Mutations in a minibinder against a RidA family protein

The target is a RidA family protein from Candidatus Bipolaricaulota.

Target sequence: MNGKRKAIVPPGIHTAGPYSPAIRAGDFLFVSGQIPVGPSGELVRGGIEDQARQCLENLRAVLSAAGADFPHLVKVTIYLTDMGDFDAVNRIYAEYFDLEPPARACVQVGALPKGARLEIEALAYLGD

Starting binder sequence: NKFLVRNANVFMEHVEQGIKEGSLDERTIKRAIRTLKRYVRRFKKKGLDTSKLEKLIKELEALL

The predicted pose of the binder on its target:
């Protein structure tokens, strides 16, 4: 077993597919893309802001399972199905960062799992 | 500043759940302590009460 590689699985996360919620490898945490599913495993109802908040809370749960939080993020990629949602997503995103936000990309894609309107993928640095 | 307190509280809730479930390995516990200490410094700079944060830090230290 590679002693520096470990799956991080937060309580209550639905990961029925062939992937880990995150992998800790050395000083890095690679976080799987988060879509706006709630505890039931279904997309939350509501508009893009409700979905953005659910994605970010799902991301927080994964980070917390590794003892980390949003300041540990060094890279975020936001996938949108409609770039017209960019400003609304930004308003919610800003609630989670106050200083030195991570490097970020935002791109429009043709579709996301379960018909999600956004997905957030992240990388954290856990080094001293 | 309202987001600082909210974010700290939600982080503490996740850590407390991990303690309750026994799901935190030693490396995760040490990381969580450092994250909480960062929040303590931020709260002190803003004149906010740090007692809940410091209590949780002590609980985590007892698990090491």
């Amino acid at each position: 077993m590679n002693g520096k590689r470990k799956a991080i699985v937060p309580p209550g996360i639905h990961t029925a597919g062939p992937y880990s919620p995150a992998i800790r490898a050395g000083d890095f945490l690679f976080v799987s893309g988060q879509i706006p599913v709630g505890p039931s495993g279904e997309l939350v109802r509501g508009g893009i802001e409700d979905q953005a908040r659910q994605c970010l809370e799902n991301l927080r749960a994964v980070l917390s399972a590794a003892g980390a939080d949003f300041p540990h993020l060094v890279k975020v990629t936001i996938y949108l199905t409609d770039m017209g949602d960019f400003d609304a997503v930004n308003r919610i995103y800003a609630e989670y960062f106050d200083l030195e936000p991570p490097a970020r990309a935002c791109v429009q894609v043709g579709a996301l799992p379960k018909g999600a309107r956004l997905e957030i993928e992240a990388l954290a640095y856990l080094g001293d | 500043n309202k987001f600082l307190v909210r974010n700290a509280n939600v982080f503490m809730e996740h850590v407390e759940q991990g303690i309750k479930e026994g799901s935190l390995d030693e490396r995760t516990i040490k990381r969580a302590i450092r994250t909480l200490k960062r929040y303590v410094r931020r709260f002190k700079k803003k004149g906010l009460d740090t007692s809940k944060l410091e209590k949780l830090i002590k609980e985590l230290e007892a698990l090491l």

Every structure here is predicted, and every binding outcome is inferred from those structures rather than measured.

1. What does H14D, in the binder's first helix, do to the starting design? Result: Predicted affinity falls, so the starting design stays the reference, the best design so far. Binder His14 rests against target Arg60, Ala61 and Ser64, whereas the variant cannot be placed reliably. A short, charged aspartate may cover this patch poorly, despite the arginine nearby.

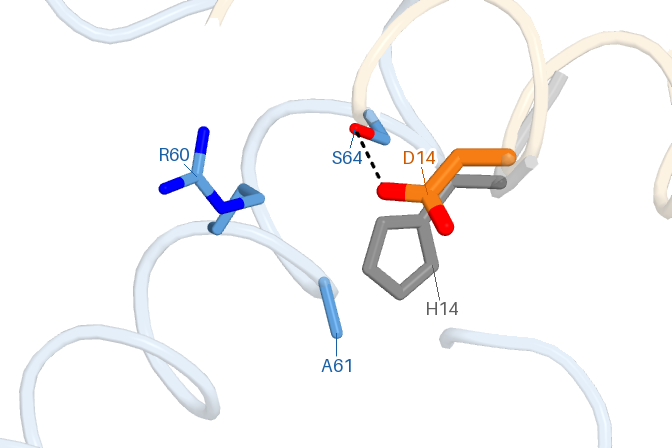
H14D beside target Arg60, Ala61 and Ser64, with the old side chain gray, the new one orange and target residues blue. These views use one predicted model apiece and draw its polar contacts as dashes; the text follows the consensus of the predictions, so the two can differ.

2. How does the first helix take R6L? Result: Predicted affinity falls. Binder Arg6 lies near target Arg53 and Arg60, so removing its charge might be expected to ease repulsion. Yet the variant has no dependable modelled position, and the contacts do not explain the loss.

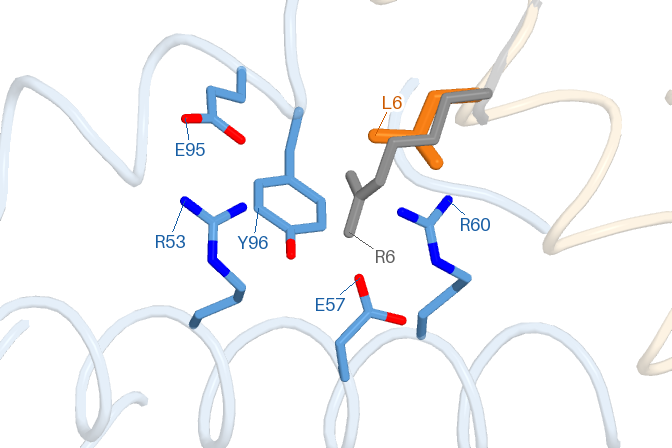
R6L laid onto the earlier pose, near target Arg53, Arg60 and Glu95.

3. What comes of F11H+T28Q, one mutation in each helix? Result: Predicted affinity holds about level, and neither is kept. Binder Phe11 lies against target Ser64, Gly67 and Asp69, while His11 hydrogen-bonds to Asp69. Binder Thr28 bonds to target Arg24 and touches Ala66, while Gln28 only grazes target Gly67. The binder shifts, and new contacts with target Asp98 may offset those lost.

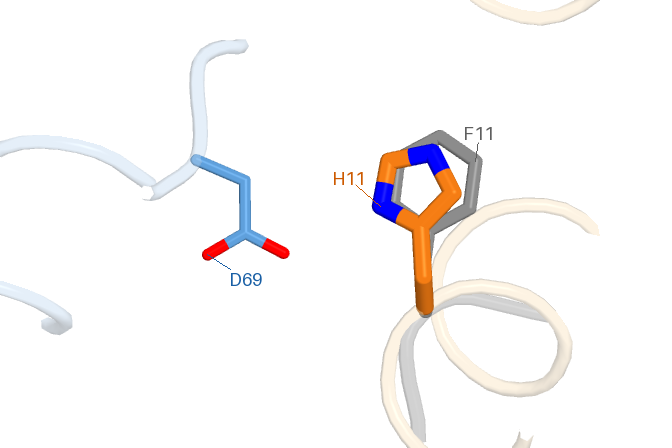
F11H beside target Asp69, with the old binder laid onto the new pose.

4. What happens with D25H, in the loop between the binder's helices? Result: The mutation makes predicted affinity fall. Binder Asp25 forms salt bridges with target Lys6 and Arg24. Histidine cannot supply that negative charge, which may be why no convincing complex emerges.

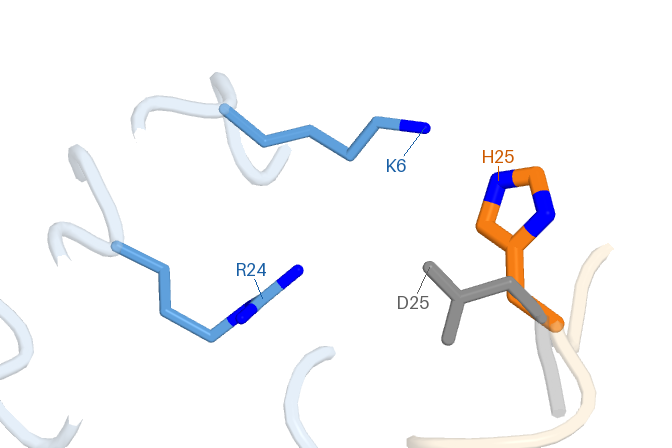
D25H beside target Lys6 and Arg24.

5. How does R31K fare in the second helix? Result: Predicted affinity falls, and the binder's placement becomes uncertain. Binder Arg31 lies against target Gly67, His72 and Leu126, hydrogen-bonds to His72 and the Leu126 backbone, and pairs with Asp128. Lysine keeps the positive charge, so charge alone seems insufficient here.

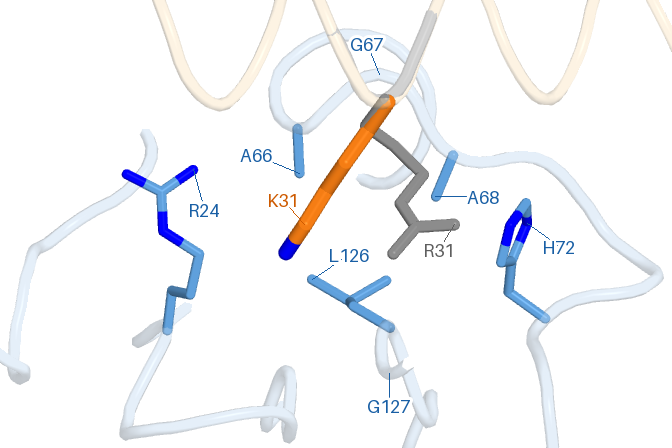
R31K laid onto the earlier pose, near target Gly67, His72 and Leu126.

6. What is the effect of R38Q, further along that helix? Result: Predicted affinity barely moves, and the reference stands. Binder Arg38 only brushes target Pro71, and Gln38 makes no lasting contact, consistent with a position at the edge of the interface.

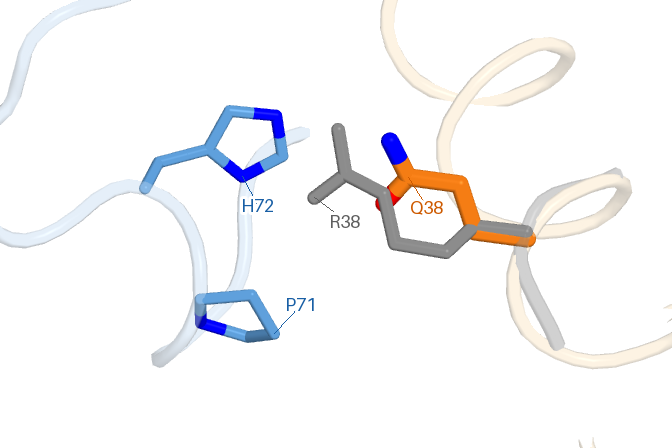
R38Q beside target Pro71 and His72.

7. What does R31L do? Result: Predicted affinity rises, and this variant becomes the reference. Binder Leu31 gives up arginine's hydrogen bonds and salt bridge, but still packs against target Gly67, His72 and Leu126 and adds Ala68. Binder Arg34 also gains a bond to the backbone of target Gly127. The patch appears to suit a compact nonpolar side chain better than a long, charged one.

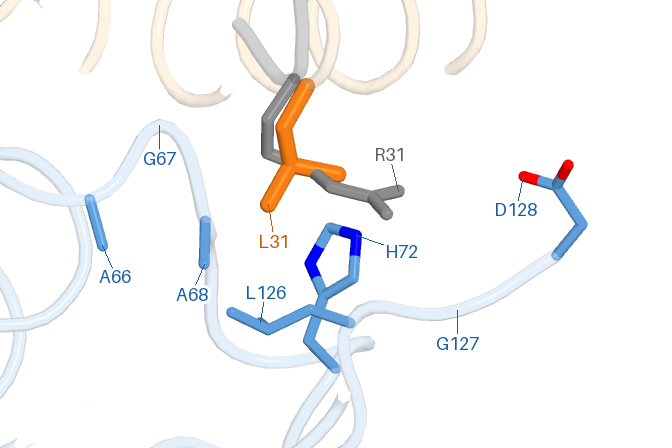
R31L among target Gly67, Ala68, His72, Leu126 and Asp128.

8. How does H14N+L31R compare with the new reference? Result: With this pair, predicted affinity falls. Binder Asn14 hydrogen-bonds to target Ser64 but lacks histidine's packing against Arg60 and Ala61. Binder Arg31 regains its salt bridge to target Asp128 and loses leucine's contacts with Ala68 and His72. Undoing the previous gain is a likely cause, though this variant does not separate the mutations.

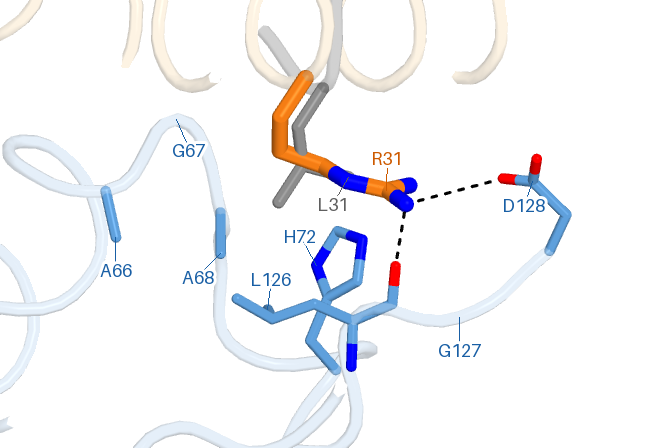
L31R among target Gly67, Ala68, His72, Leu126 and Asp128.

9. What follows from F11W, in the first helix? Result: Predicted affinity rises sharply, and the mutation is carried forward. Binder Trp11 retains phenylalanine's contacts with target Ser64, Gly67 and Asp69, extends to Arg60 and Ala68, and hydrogen-bonds to the Ala68 backbone. The larger ring and its NH donor, which phenylalanine lacks, probably both help.

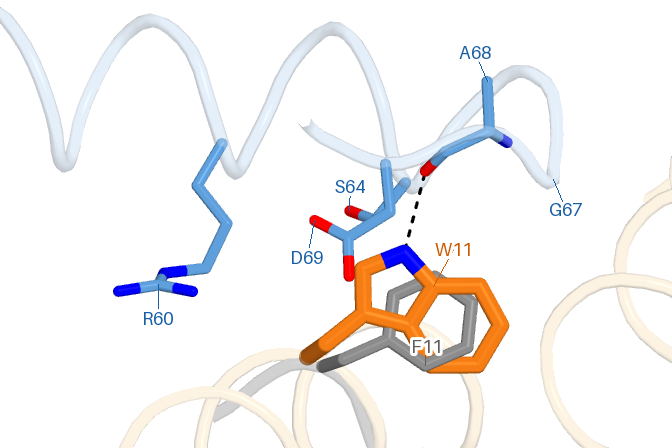
F11W against target Arg60, Ser64, Gly67, Ala68 and Asp69.

10. How does the binder respond to H14Y? Result: Predicted affinity falls steeply, with no trustworthy bound arrangement. Binder His14 fits against Arg60, Ala61 and Ser64 on a target helix, and tyrosine may be too bulky for that space.

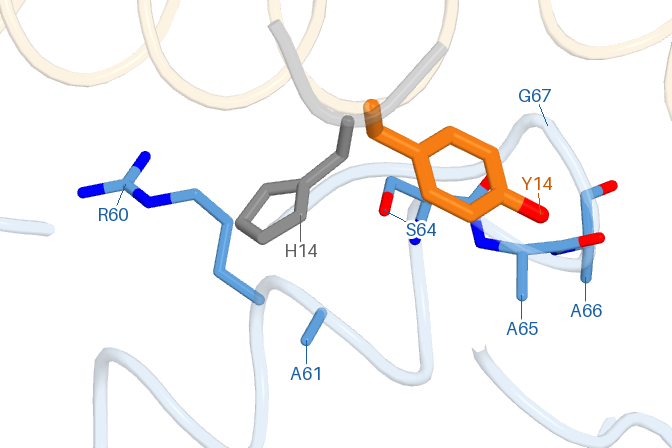
H14Y laid onto the earlier pose, near target Arg60, Ala61 and Ser64.

11. What about R42Y, late in the second helix? Result: Here predicted affinity falls. Binder Arg42 forms a salt bridge with target Asp98, whereas Tyr42 leans on target Leu99. Binder Gln17 also loses touch with target Pro11. The new packing apparently does not repay the lost charge pair.

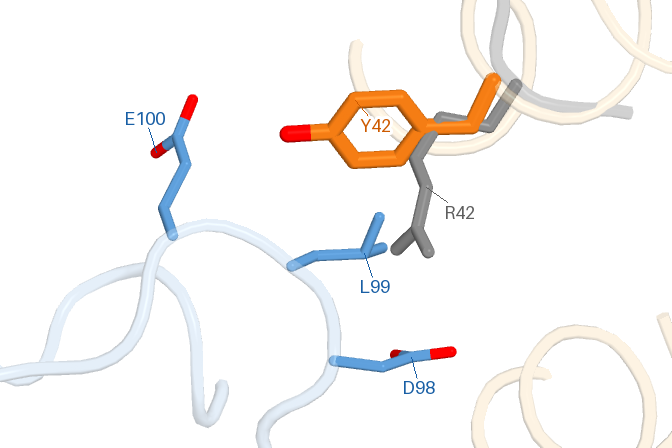
R42Y beside target Asp98, Leu99 and Glu100.

12. What does V10R do in the first helix? Result: Predicted affinity rises, making this the reference. Binder Val10 touches only target Arg60. Arg10 keeps that contact and reaches target Glu57 to form a salt bridge, the likely source of the gain.

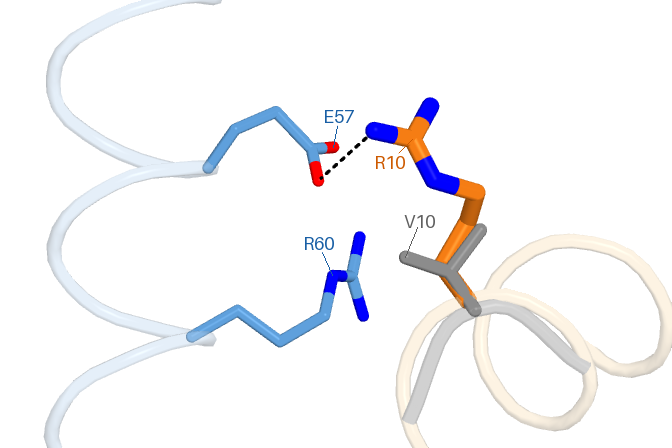
V10R beside target Glu57 and Arg60.

13. How does R27Q fare, early in the second helix? Result: Predicted affinity falls. Binder Arg27 sits against target Arg24 despite their like charges, but also bonds to the target's Gly26 backbone and pairs with its Asp27. Gln27 keeps only the packing, and binder Asp25 loses its bridge to target Arg24. These losses seem to outweigh any relief from repulsion.

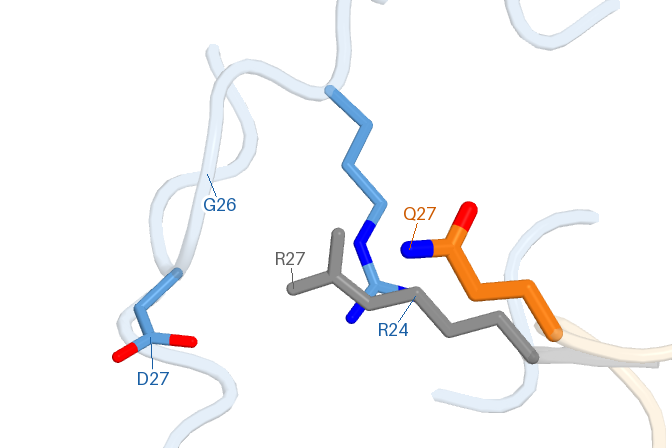
R27Q beside target Arg24, Gly26 and Asp27.

14. What does H14N do by itself? Result: Predicted affinity is essentially unchanged, so the reference keeps His14. Binder Asn14 trades packing against target Arg60, Ala61 and Ser64 for a hydrogen bond to Ser64. A modest, neutral polar side chain seems acceptable, which points to L31R as the liability in variant 8.

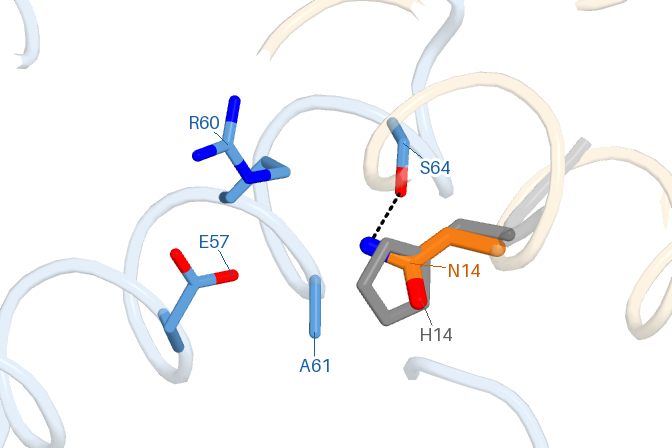
H14N beside target Glu57, Arg60, Ala61 and Ser64.

15. What is the outcome of F3H+R27Q? Result: The pair brings a fall in predicted affinity. In the first helix, binder His3 rests on target Glu95 as Phe3 does. Binder Gln27 again lacks the links to target Gly26 and Asp27, and binder Asp25 loses its bridge to target Arg24. Given variant 13, R27Q could account for the decline.

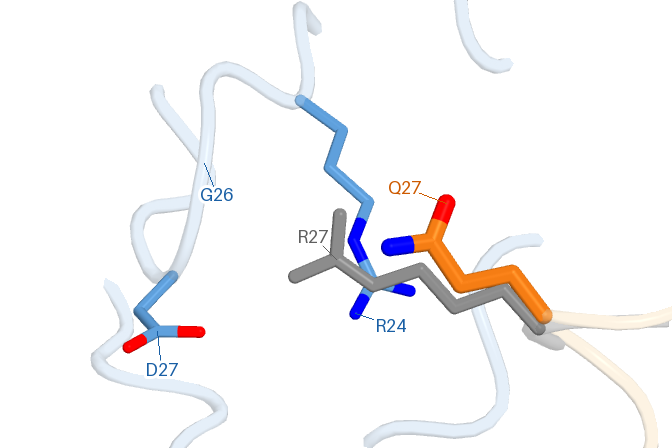
R27Q near target Arg24, Gly26 and Asp27.

16. And what of F3H+T28V? Result: Predicted affinity falls a long way. Binder His3 keeps the contact with target Glu95. Binder Val28 still touches target Ala66 but has no hydroxyl to bond with Arg24, and binder Trp11 loses contact with target Gly67. The missing hydrogen bond is a plausible cause, although T28V is not tested alone.

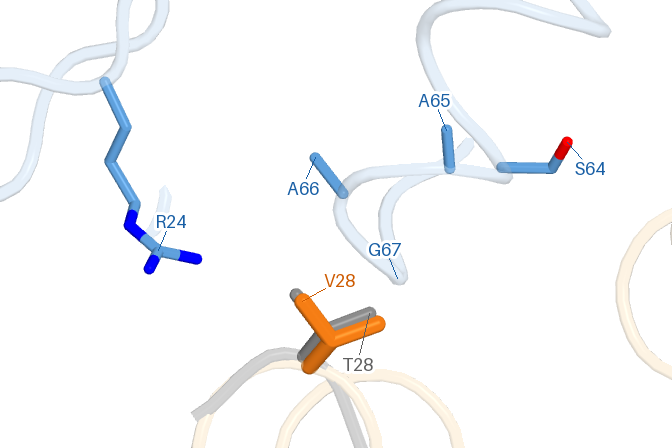
T28V near target Arg24, Ala66 and Gly67.

17. How does F3H+Y39K compare? Result: Predicted affinity rises, and both mutations enter the reference. Binder His3 again lies on target Glu95. In the second helix, binder Lys39 replaces tyrosine's hydrogen bond and packing at target Asp69 with a salt bridge. Binder Thr35 and Arg42 gain contacts with target His72 and Leu99 respectively, while binder Leu31 leaves that histidine. The charge pair may drive the gain, but neither mutation is isolated.

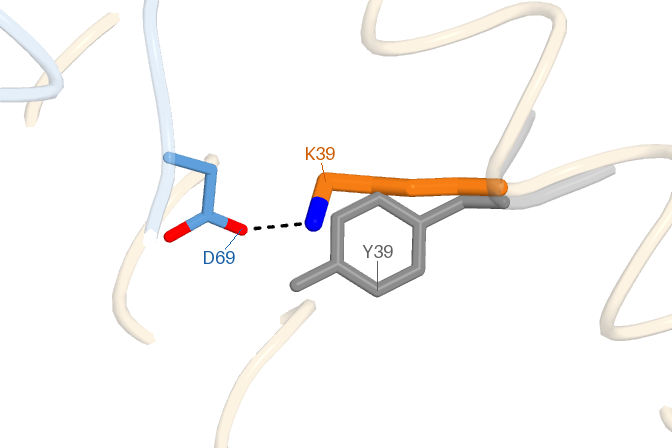
Y39K beside target Asp69.

18. What happens with R38Y? Result: Predicted affinity stays about the same, and the mutation is not kept. Binder Arg38 skims target Pro71 and His72, while Tyr38 settles against the proline. Added packing at this edge seems to matter little.

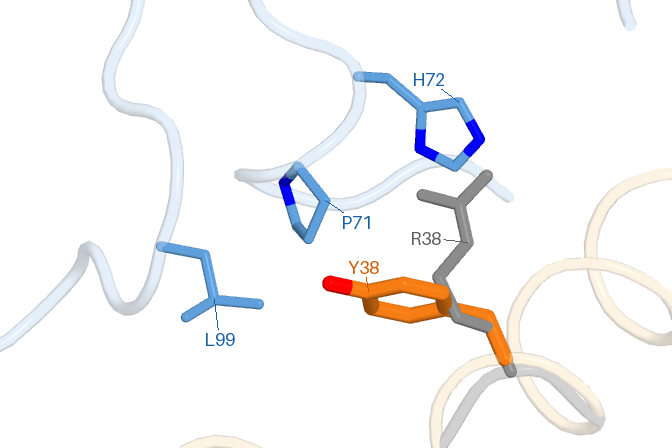
R38Y beside target Pro71, His72 and Leu99.

19. What does R27Q+L31G do in the second helix? Result: Predicted affinity falls. Binder Gln27 hydrogen-bonds to target Arg24 but forfeits the links to target Gly26 and Asp27. Binder Leu31 covers target Gly67, Ala68 and Leu126, whereas Gly31, with no side chain, scarcely reaches the first of these. Binder Thr28 also loses its bond to target Arg24. Both mutations may contribute.

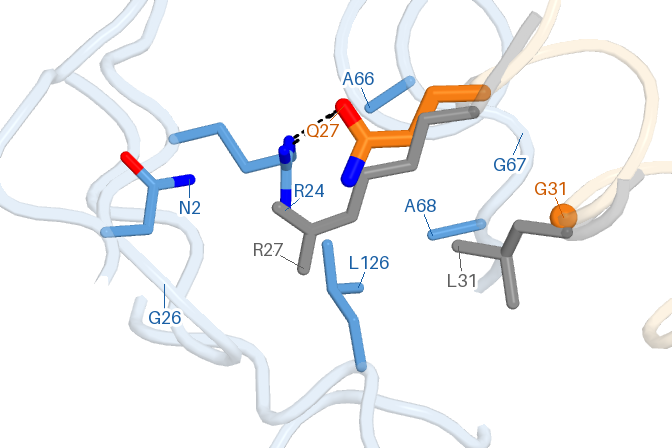
R27Q+L31G near target Arg24, Gly26, Gly67, Ala68 and Leu126.

The best design overall is variant 17, carrying F3H+V10R+F11W+R31L+Y39K. Its predicted affinity is far above that of the starting design, and its interface is modelled with confidence.

Final binder sequence: NKHLVRNANRWMEHVEQGIKEGSLDERTIKLAIRTLKRKVRRFKKKGLDTSKLEKLIKELEALL

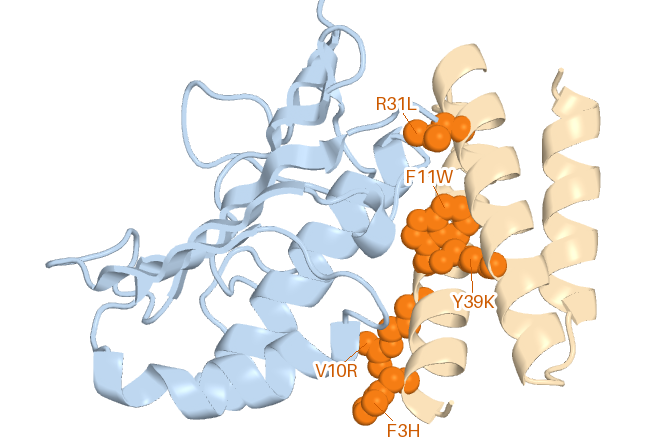
The whole final complex, with the target pale blue, the binder pale orange and side chains that differ from the start as orange spheres.

What does this target want from a binder? The predictions favor close packing around the target's Gly67 and Ala68 loop. Tryptophan at binder position 11 gives the largest gain, combining broad contact with a backbone hydrogen bond, and leucine outperforms arginine and lysine at position 31. Binder position 14 suits histidine or asparagine, and position 28 appears to need threonine's hydrogen bond when the alternative is valine.

Around that core, the predictions favor complementary charges. With the binder residue named first, these are Arg10 with Glu57, Asp25 with Lys6 and Arg24, Arg27 with Asp27, Arg42 with Asp98, and probably Lys39 with Asp69. Binder position 38 is tolerant, and the effect of His3 is unresolved. The predictions disfavor aspartate or tyrosine at binder position 14, giving up the salt bridges at positions 25 and 42, and replacing binder Arg6 or Arg27 merely because a target arginine lies close by.